User: The target is the NADH:ubiquinone oxidoreductase 30kDa subunit domain-containing protein: MKLRLLGKVYKKQGKAVFVKVKKKDFMKVMEKIHRKTQGRISAITGYDNGKNIELIYTFLLEKYILNVKIEINRKNPFIQSISSLFPAAEIYERENFEMLGVRFEGNKNLKKILLDKASPKTPLRKGGKI

The starting minibinder is: MSKKNNLKALREVEELLKLILGGKLNPEQARKAYKKIIELLKKFSKKQKKELLRLIGVDVSDDYALTLESVTIAIHPYLRRKRQ

Backbone model:
């Protein structure tokens, strides 16, 4: 899959490649990743950079890690849920709703949260690894 | 001289991360704590970012970029208190 067709590649770091995608292209990109790869989503990282909210979707692909960055409006932050394409994303979307107030449109499973299905090994004490 | 302020800011981020990890914060409290962490991280030098990762046990390679983006990615699993 050619990454330049997804958006602007702006950083490479080890096995990780970072691509910035415009919000209007977001679902096309997610559908392409879902259709063209066997990748698994492993995180959605969000933060307010002072001007926008940045969301970074991390996919574990066979040979590299793909990070897709989207910027969204701070005052009414919302974006389409990708849980229909990547069911594991539901947990990460809820984390960002809790931490940042971002609404993920189409995520209707809020009352049946079963977080025990996601078990990342990332202790914050000495000895934890990325 | 900002050495005292640098250590204070580092300690504050560490304490906020510990509060979130403890799982006792309600959603509004967790959001406020996370917002404060990000505000402090925006002002961190590369040295402070590296020391934070060391304190929370995150081992990164020498070529790991110490930007707000990459440090936030590195600490994000810590914020996943509901993973169990």
């Amino acid at each position: 899959m050619k990454l330049r067709l997804l958006g602007k590649v702006y950083k490479k770091q080890g096995k990780a490649v970072f691509v910035k995608v415009k919000k209007k292209d977001f679902m096309k990109v997610m559908e392409k990743i879902h259709r063209k790869t066997q990748g698994r989503i492993s995180a959605i990282t969000g933060y307010d950079n002072g001007k926008n909210i940045e969301l970074i979707y991390t996919f574990l692909l066979e040979k590299y890690i793909l990070n897709v960055k989207i910027e969204i409006n701070r005052k009414n932050p919302f974006i389409q849920s990708i849980s229909s394409l990547f069911p594991a994303a539901e947990i990460y979307e809820r984390e960002n709703f809790e931490m940042l107030g971002v609404r993920f449109e189409g995520n209707k499973n809020l009352k049946k949260i079963l977080l025990d299905k996601a078990s990342p090994k990332t202790p914050l004490r000495k000895g934890g690894k990325i | 001289m900002s050495k005292k302020n640098n250590l204070k800011a580092l300690r504050e981020v560490e304490e906020l991360l510990k509060l979130i990890l403890g799982g006792k914060l309600n959603p509004e409290q967790a959001r406020k704590a996370y917002k404060k962490i990000i505000e402090l991280l925006k002002k961190f030098s590369k040295k402070q970012k590296k020391e934070l990762l060391r304190l929370i046990g995150v081992d990164v390679s020498d070529d790991y970029a110490l930007t707000l983006e990459s440090v936030t990615i590195a600490i994000h699993p810590y914020l996943r208190r509901k993973r169990q």

Expert: All structures and binding effects here come from computational prediction, not measurement.

User: The first round is P77->E/Y78->R, in the binder's helix 4, where neither residue steadily contacts the target. What happens?

Expert: The pair is predicted to impair binding severely, leaving no reliable bound structure. The contacts don't explain why.

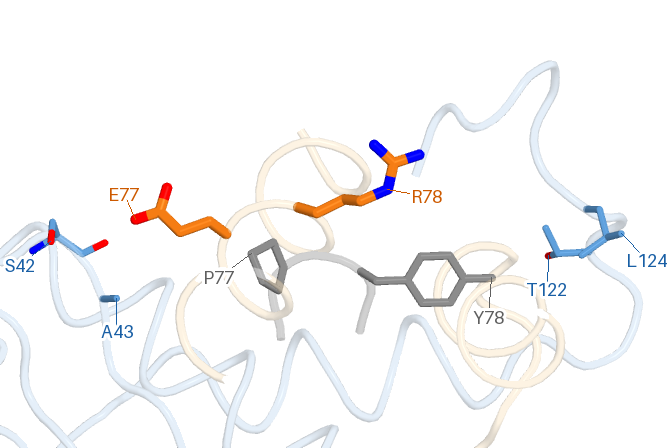
P77->E/Y78->R near target S42, A43 and L124, with old side chains gray, new ones orange and target residues blue. The close-ups each come from a single predicted structure, whose polar contacts are dashed; some don't hold up in repeat predictions, and the text doesn't count them.

User: What about S70->W/H76->Q? Binder S70 grazes target K11, while H76 rests against target T45 and hydrogen-bonds to the I44 backbone.

Expert: The modelled interaction gets much weaker, with no clear placement. Tryptophan's bulk or the loss of histidine's bond could be responsible.

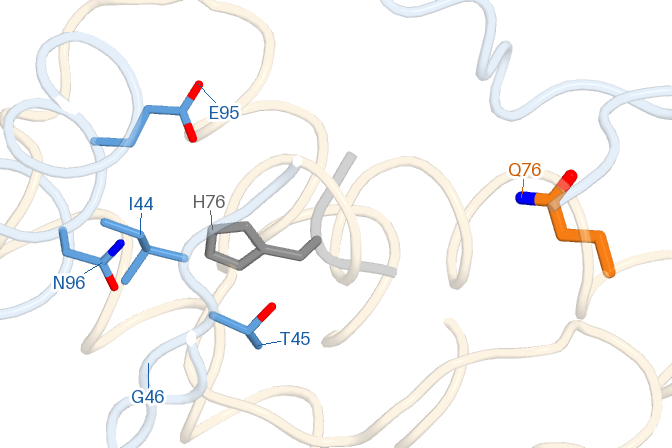
H76->Q with target I44, T45 and G46.

User: And G57->D/R83->A, at binder loop positions without steady target contacts?

Expert: This ranks far lower, and the docking becomes uncertain. No lost contact accounts for it.

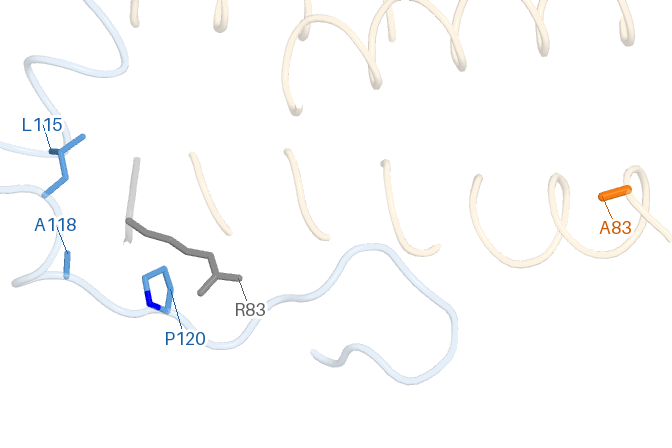
R83->A with target L115, A118 and P120.

User: Next is R31->K/R83->Q. In helix 2, binder R31 hydrogen-bonds to the backbone of target F97 and E98 and lies against M99. Binder R83 has no steady partner.

Expert: These edits are expected to reduce affinity sharply, and no dependable pose emerges. Lysine keeps the charge but may not reproduce arginine's spread of hydrogen bonds.

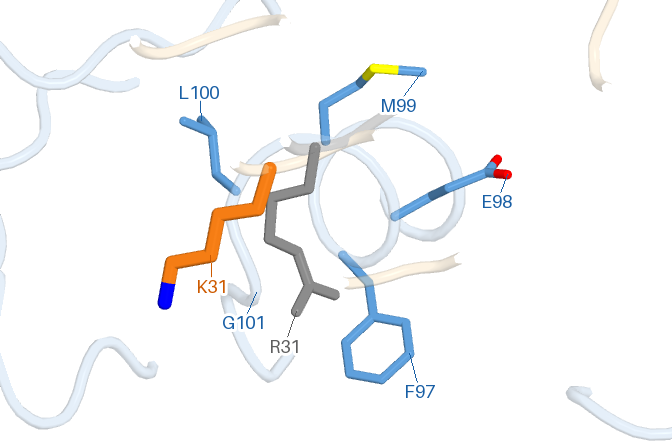
R31->K with target F97, E98 and M99.

User: How does H76->Q/K82->R fare? Binder H76 meets target I44 and T45; loop residue K82 has no regular contact.

Expert: It is predicted to improve binding and becomes the running best. The pose shifts, Q76 keeps the T45 contact without the I44 bond, and binder R82 stays unengaged. Neither edit can be credited alone, but glutamine is evidently tolerated, casting suspicion on W70 earlier.

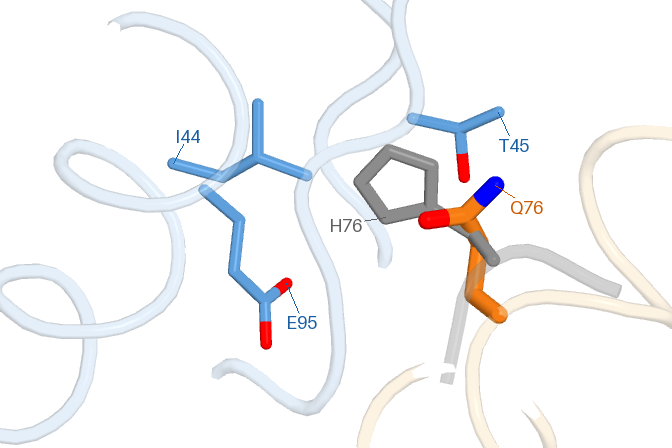
H76->Q with target I44, T45 and E95.

User: What of Q29->E/A74->G? Binder Q29 brushes target L124, and A74 has no steady contact.

Expert: Against the running best, this is predicted to be strongly deleterious, with no settled binding mode. Flexible glycine may destabilize helix 4, though the new charge could also matter.

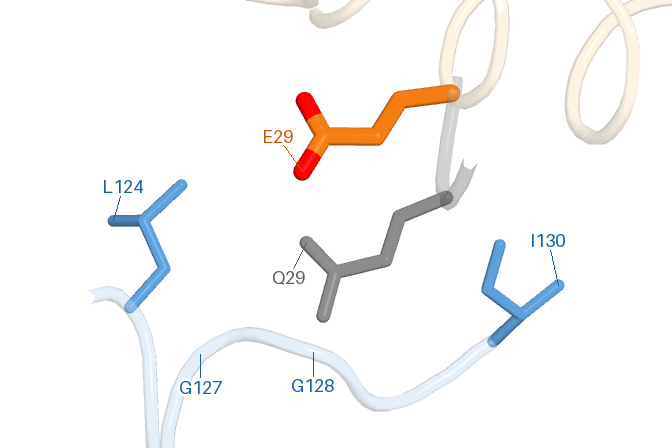
Q29->E with target L124, G127 and G128.

User: Then comes I38->V/T72->M. Both binder residues lean on target Y47, and T72 also reaches T45.

Expert: The modelled interaction gets stronger, so both edits carry forward. V38 and M72 still meet target Y47, although position 72 leaves T45 and binder R83 loses a salt bridge it had acquired with target E98. A smaller valine and a longer, flexible methionine may together fit the aromatic ring better.

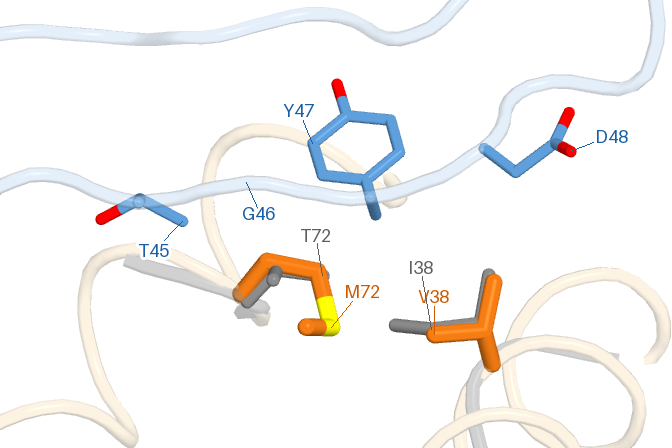
I38->V/T72->M with target T45, G46 and Y47.

User: And M72->W/R80->M? Binder M72 contacts target Y47, while R80 lies against target Y92 and forms a salt bridge with E95.

Expert: The variant ranks far below the running best and has no trustworthy pose. Methionine cannot supply the salt bridge, and rigid tryptophan may crowd target Y47.

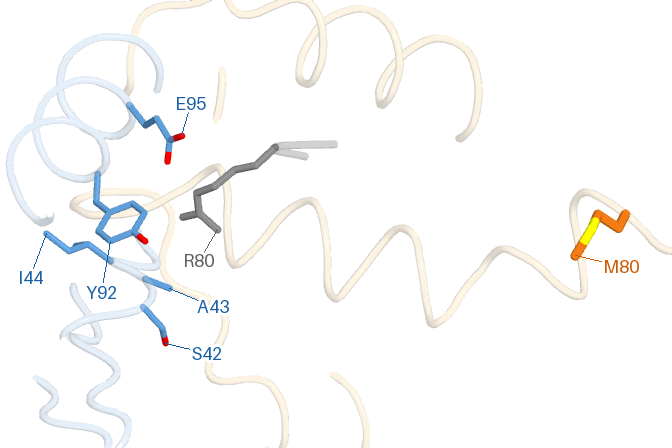
R80->M with target Y92 and E95.

User: What does N26->S/P27->M do? These binder residues, where a loop enters helix 2, make no lasting target contacts.

Expert: It is expected to enhance affinity and becomes the running best. M27 settles against target F97 and E98, while S26 remains free and binder R31 gives up its packing against E98. Methionine plausibly extends the nonpolar interface, though its effect isn't isolated.

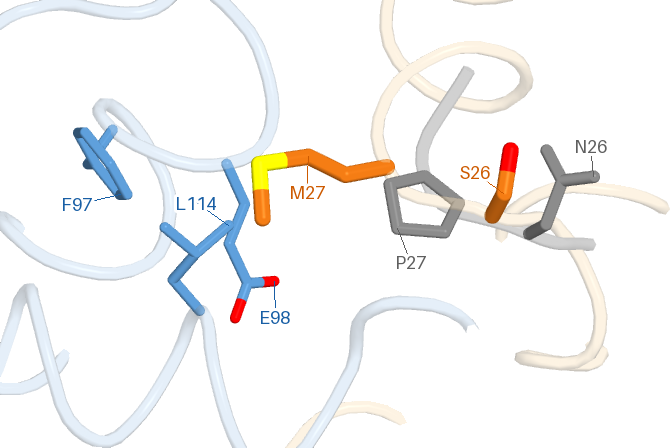
N26->S/P27->M with target F97, E98 and L114.

User: How about K47->E/S70->I, in binder helices 3 and 4? Neither residue holds a contact in the running best.

Expert: The modelled interaction gets far weaker, with the binder's position unresolved. The contacts offer no explanation, though both variants enlarging binder S70 rank poorly.

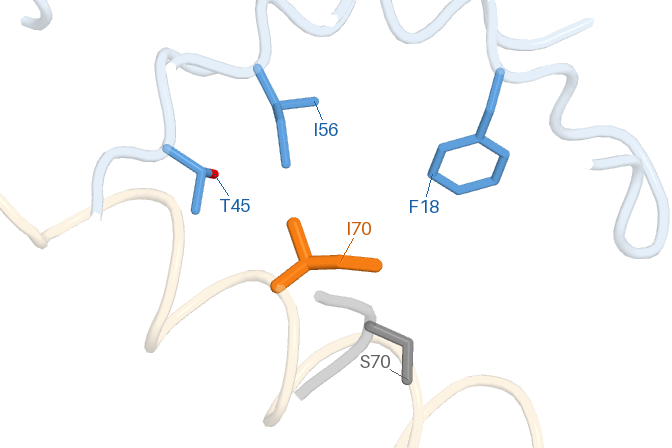
S70->I with target F18, T45 and I56.

User: Now M72->Q/R80->K. Binder M72 sits against target Y47; R80 touches target Y92 and pairs with E95.

Expert: This is predicted to impair binding greatly, and no convincing complex forms. Polar glutamine may suit the ring less well, or lysine may not match arginine's geometry. Since these positions again change together, their effects can't be separated.

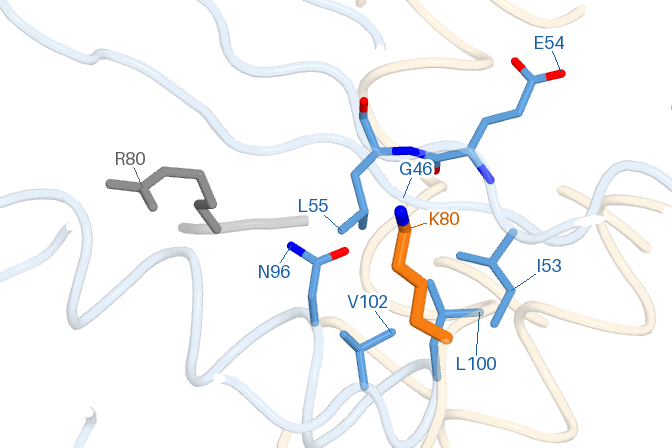
R80->K with target G46, N96 and L100.

User: What about A30->M/Y64->E? Binder A30 contacts target M99, and loop residue Y64 just skims target Q13.

Expert: The pair is predicted to be neutral, so the running best stands. M30 keeps the M99 contact and E64 has no steady partner. Both positions seem tolerant, unless opposing effects cancel.

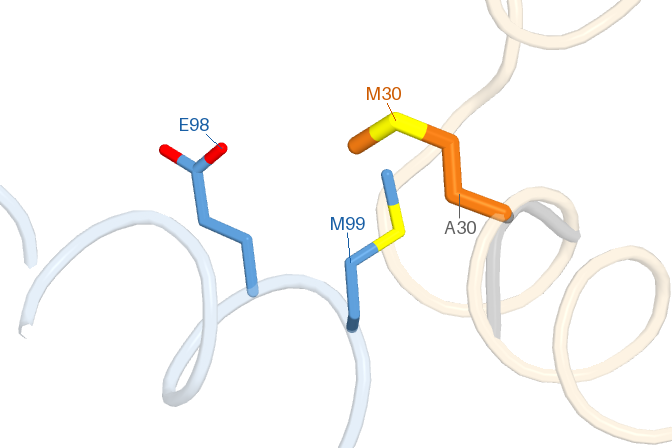
A30->M with target E98 and M99.

User: And Y34->W/I73->R? Binder Y34 hydrogen-bonds to the target's G46 backbone and nestles against M99 and L100. Binder I73 meets target F18, T45 and I56.

Expert: A large drop in affinity is expected, with no reliable docking. Tryptophan lacks tyrosine's hydroxyl, and arginine would bring charge into a largely nonpolar patch.

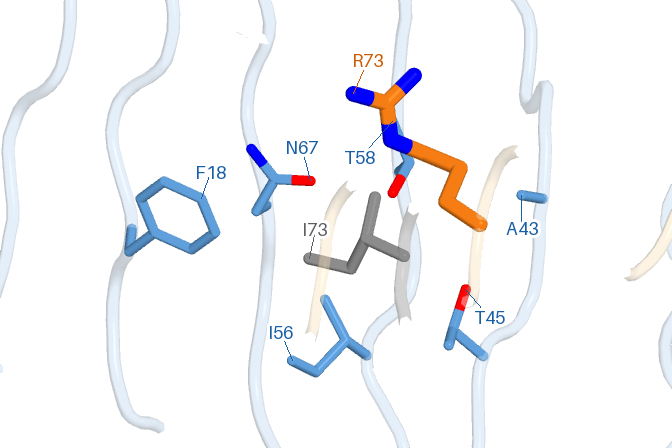
I73->R with target F18, T45 and I56.

User: Next, L68->Y/I73->T. Binder L68 adjoins target Y47, and I73 covers the target's F18, T45 and I56.

Expert: It ranks much lower, and the pose is uncertain. Threonine, like arginine, may serve that patch poorly by being more polar than isoleucine. Tyrosine might also be too bulky beside target Y47.

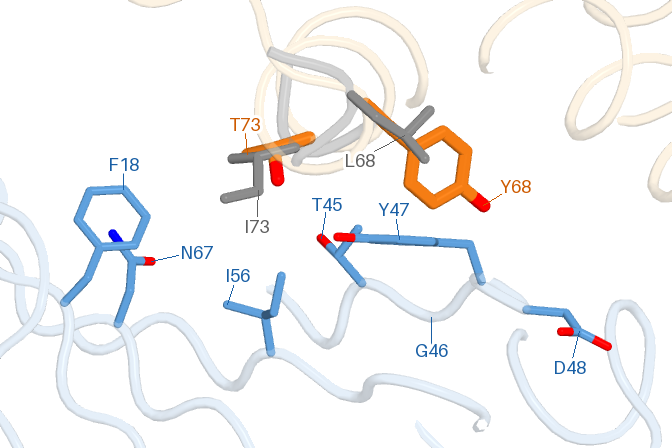
L68->Y/I73->T with target F18, Y47 and I56.

User: What happens with R31->K/Q76->H? Binder R31 bonds to the backbone of target F97 and E98 and touches M99; Q76 contacts target T45.

Expert: The predicted effect is strongly deleterious. K31 lies against target E98 and M99 but loses the backbone hydrogen bonds, while H76 keeps T45 and regains its bond to target I44. Both K31 variants fare badly, suggesting arginine's bonds matter, though restoring histidine may contribute.

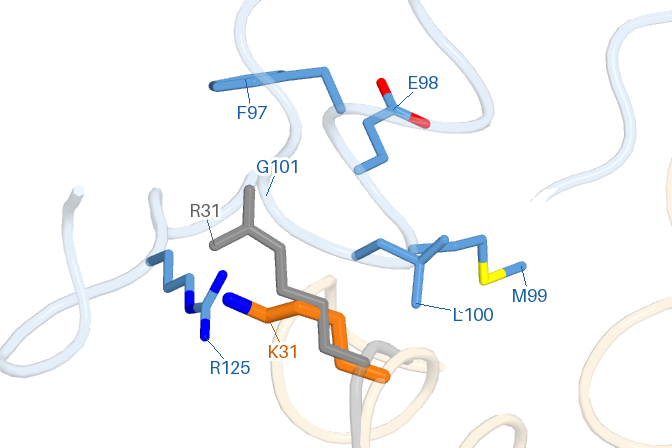
R31->K with target F97, E98 and M99.

User: And Y34->K/E69->R? Binder Y34 engages target G46, M99 and L100. Binder E69 forms salt bridges with target K11 and K69, hydrogen-bonds to Y10, and touches F18 and I56, with the like-charged E54 nearby.

Expert: The modelled interaction gets drastically weaker, with no clear arrangement. Arginine would face the target's lysines with a repelling charge, and lysine at 34 gives up the aromatic ring and hydroxyl.

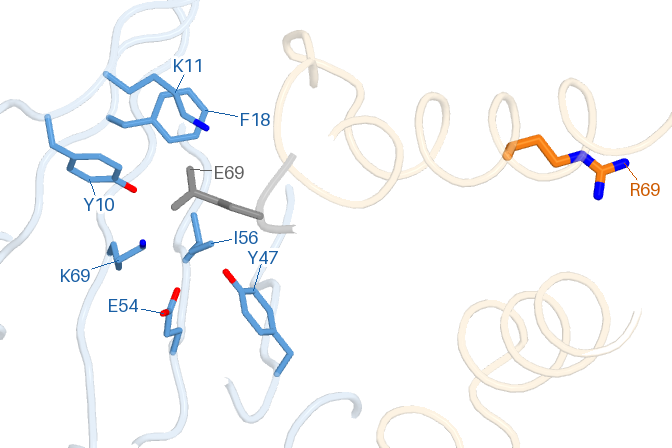
E69->R with target Y10, K11, E54 and K69.

User: What about E69->F/R83->Y? Binder E69 has those same partners, and R83 now forms a salt bridge with target E98.

Expert: This is predicted to impair binding heavily, leaving no credible pose. Neither aromatic residue can form salt bridges. Both replacements of binder E69 remove its negative charge, which probably matters, though neither comes alone.

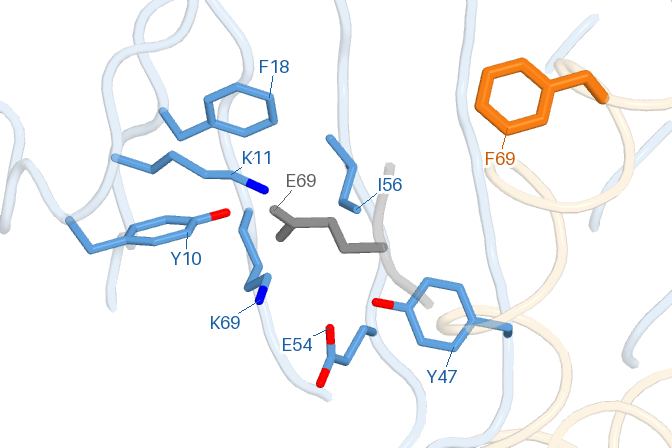
E69->F with target Y10, K11, F18 and K69.

User: Which design is best overall?

Expert: The one carrying N26->S/P27->M/I38->V/T72->M/H76->Q/K82->R ranks far higher than the start, with a confidently predicted interface: MSKKNNLKALREVEELLKLILGGKLSMEQARKAYKKIVELLKKFSKKQKKELLRLIGVDVSDDYALTLESVMIAIQPYLRRRRQ

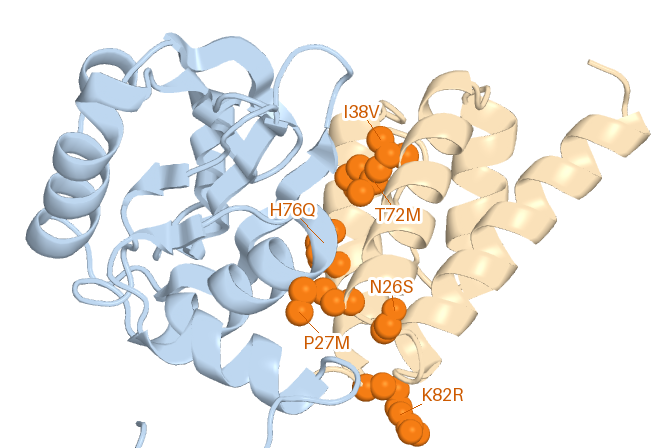
The final complex, with the target pale blue, the binder pale orange and side chains that differ from the start as orange spheres.

User: What does this target want from a binder?

Expert: The predictions favor nonpolar packing alongside well-placed polar groups, mainly from helices 2 and 4. Since edits come in pairs, individual preferences are inferences.

Along the target's F97 to L100 stretch, they favor methionine at binder position 27, arginine at 31 for backbone hydrogen bonds, and tyrosine at 34, which also bonds to target G46. Target Y47 suits aliphatic neighbors, namely binder V38, L68 and M72, while the target's F18, T45 and I56 patch suits isoleucine at 73.

Glutamate is favored at binder position 69, facing target K11 and K69, and arginine at 80, facing target E95. Binder Q76 rests against target T45, K42 bonds to the target's D48 backbone, and R83 pairs with target E98. Binder positions 30 and 64 appear to allow some freedom.

The predictions argue against enlarging binder S70, putting aromatics at 68 or 72, making 73 polar, removing the charge at 69, or treating lysine as equivalent to arginine at 31 or 80.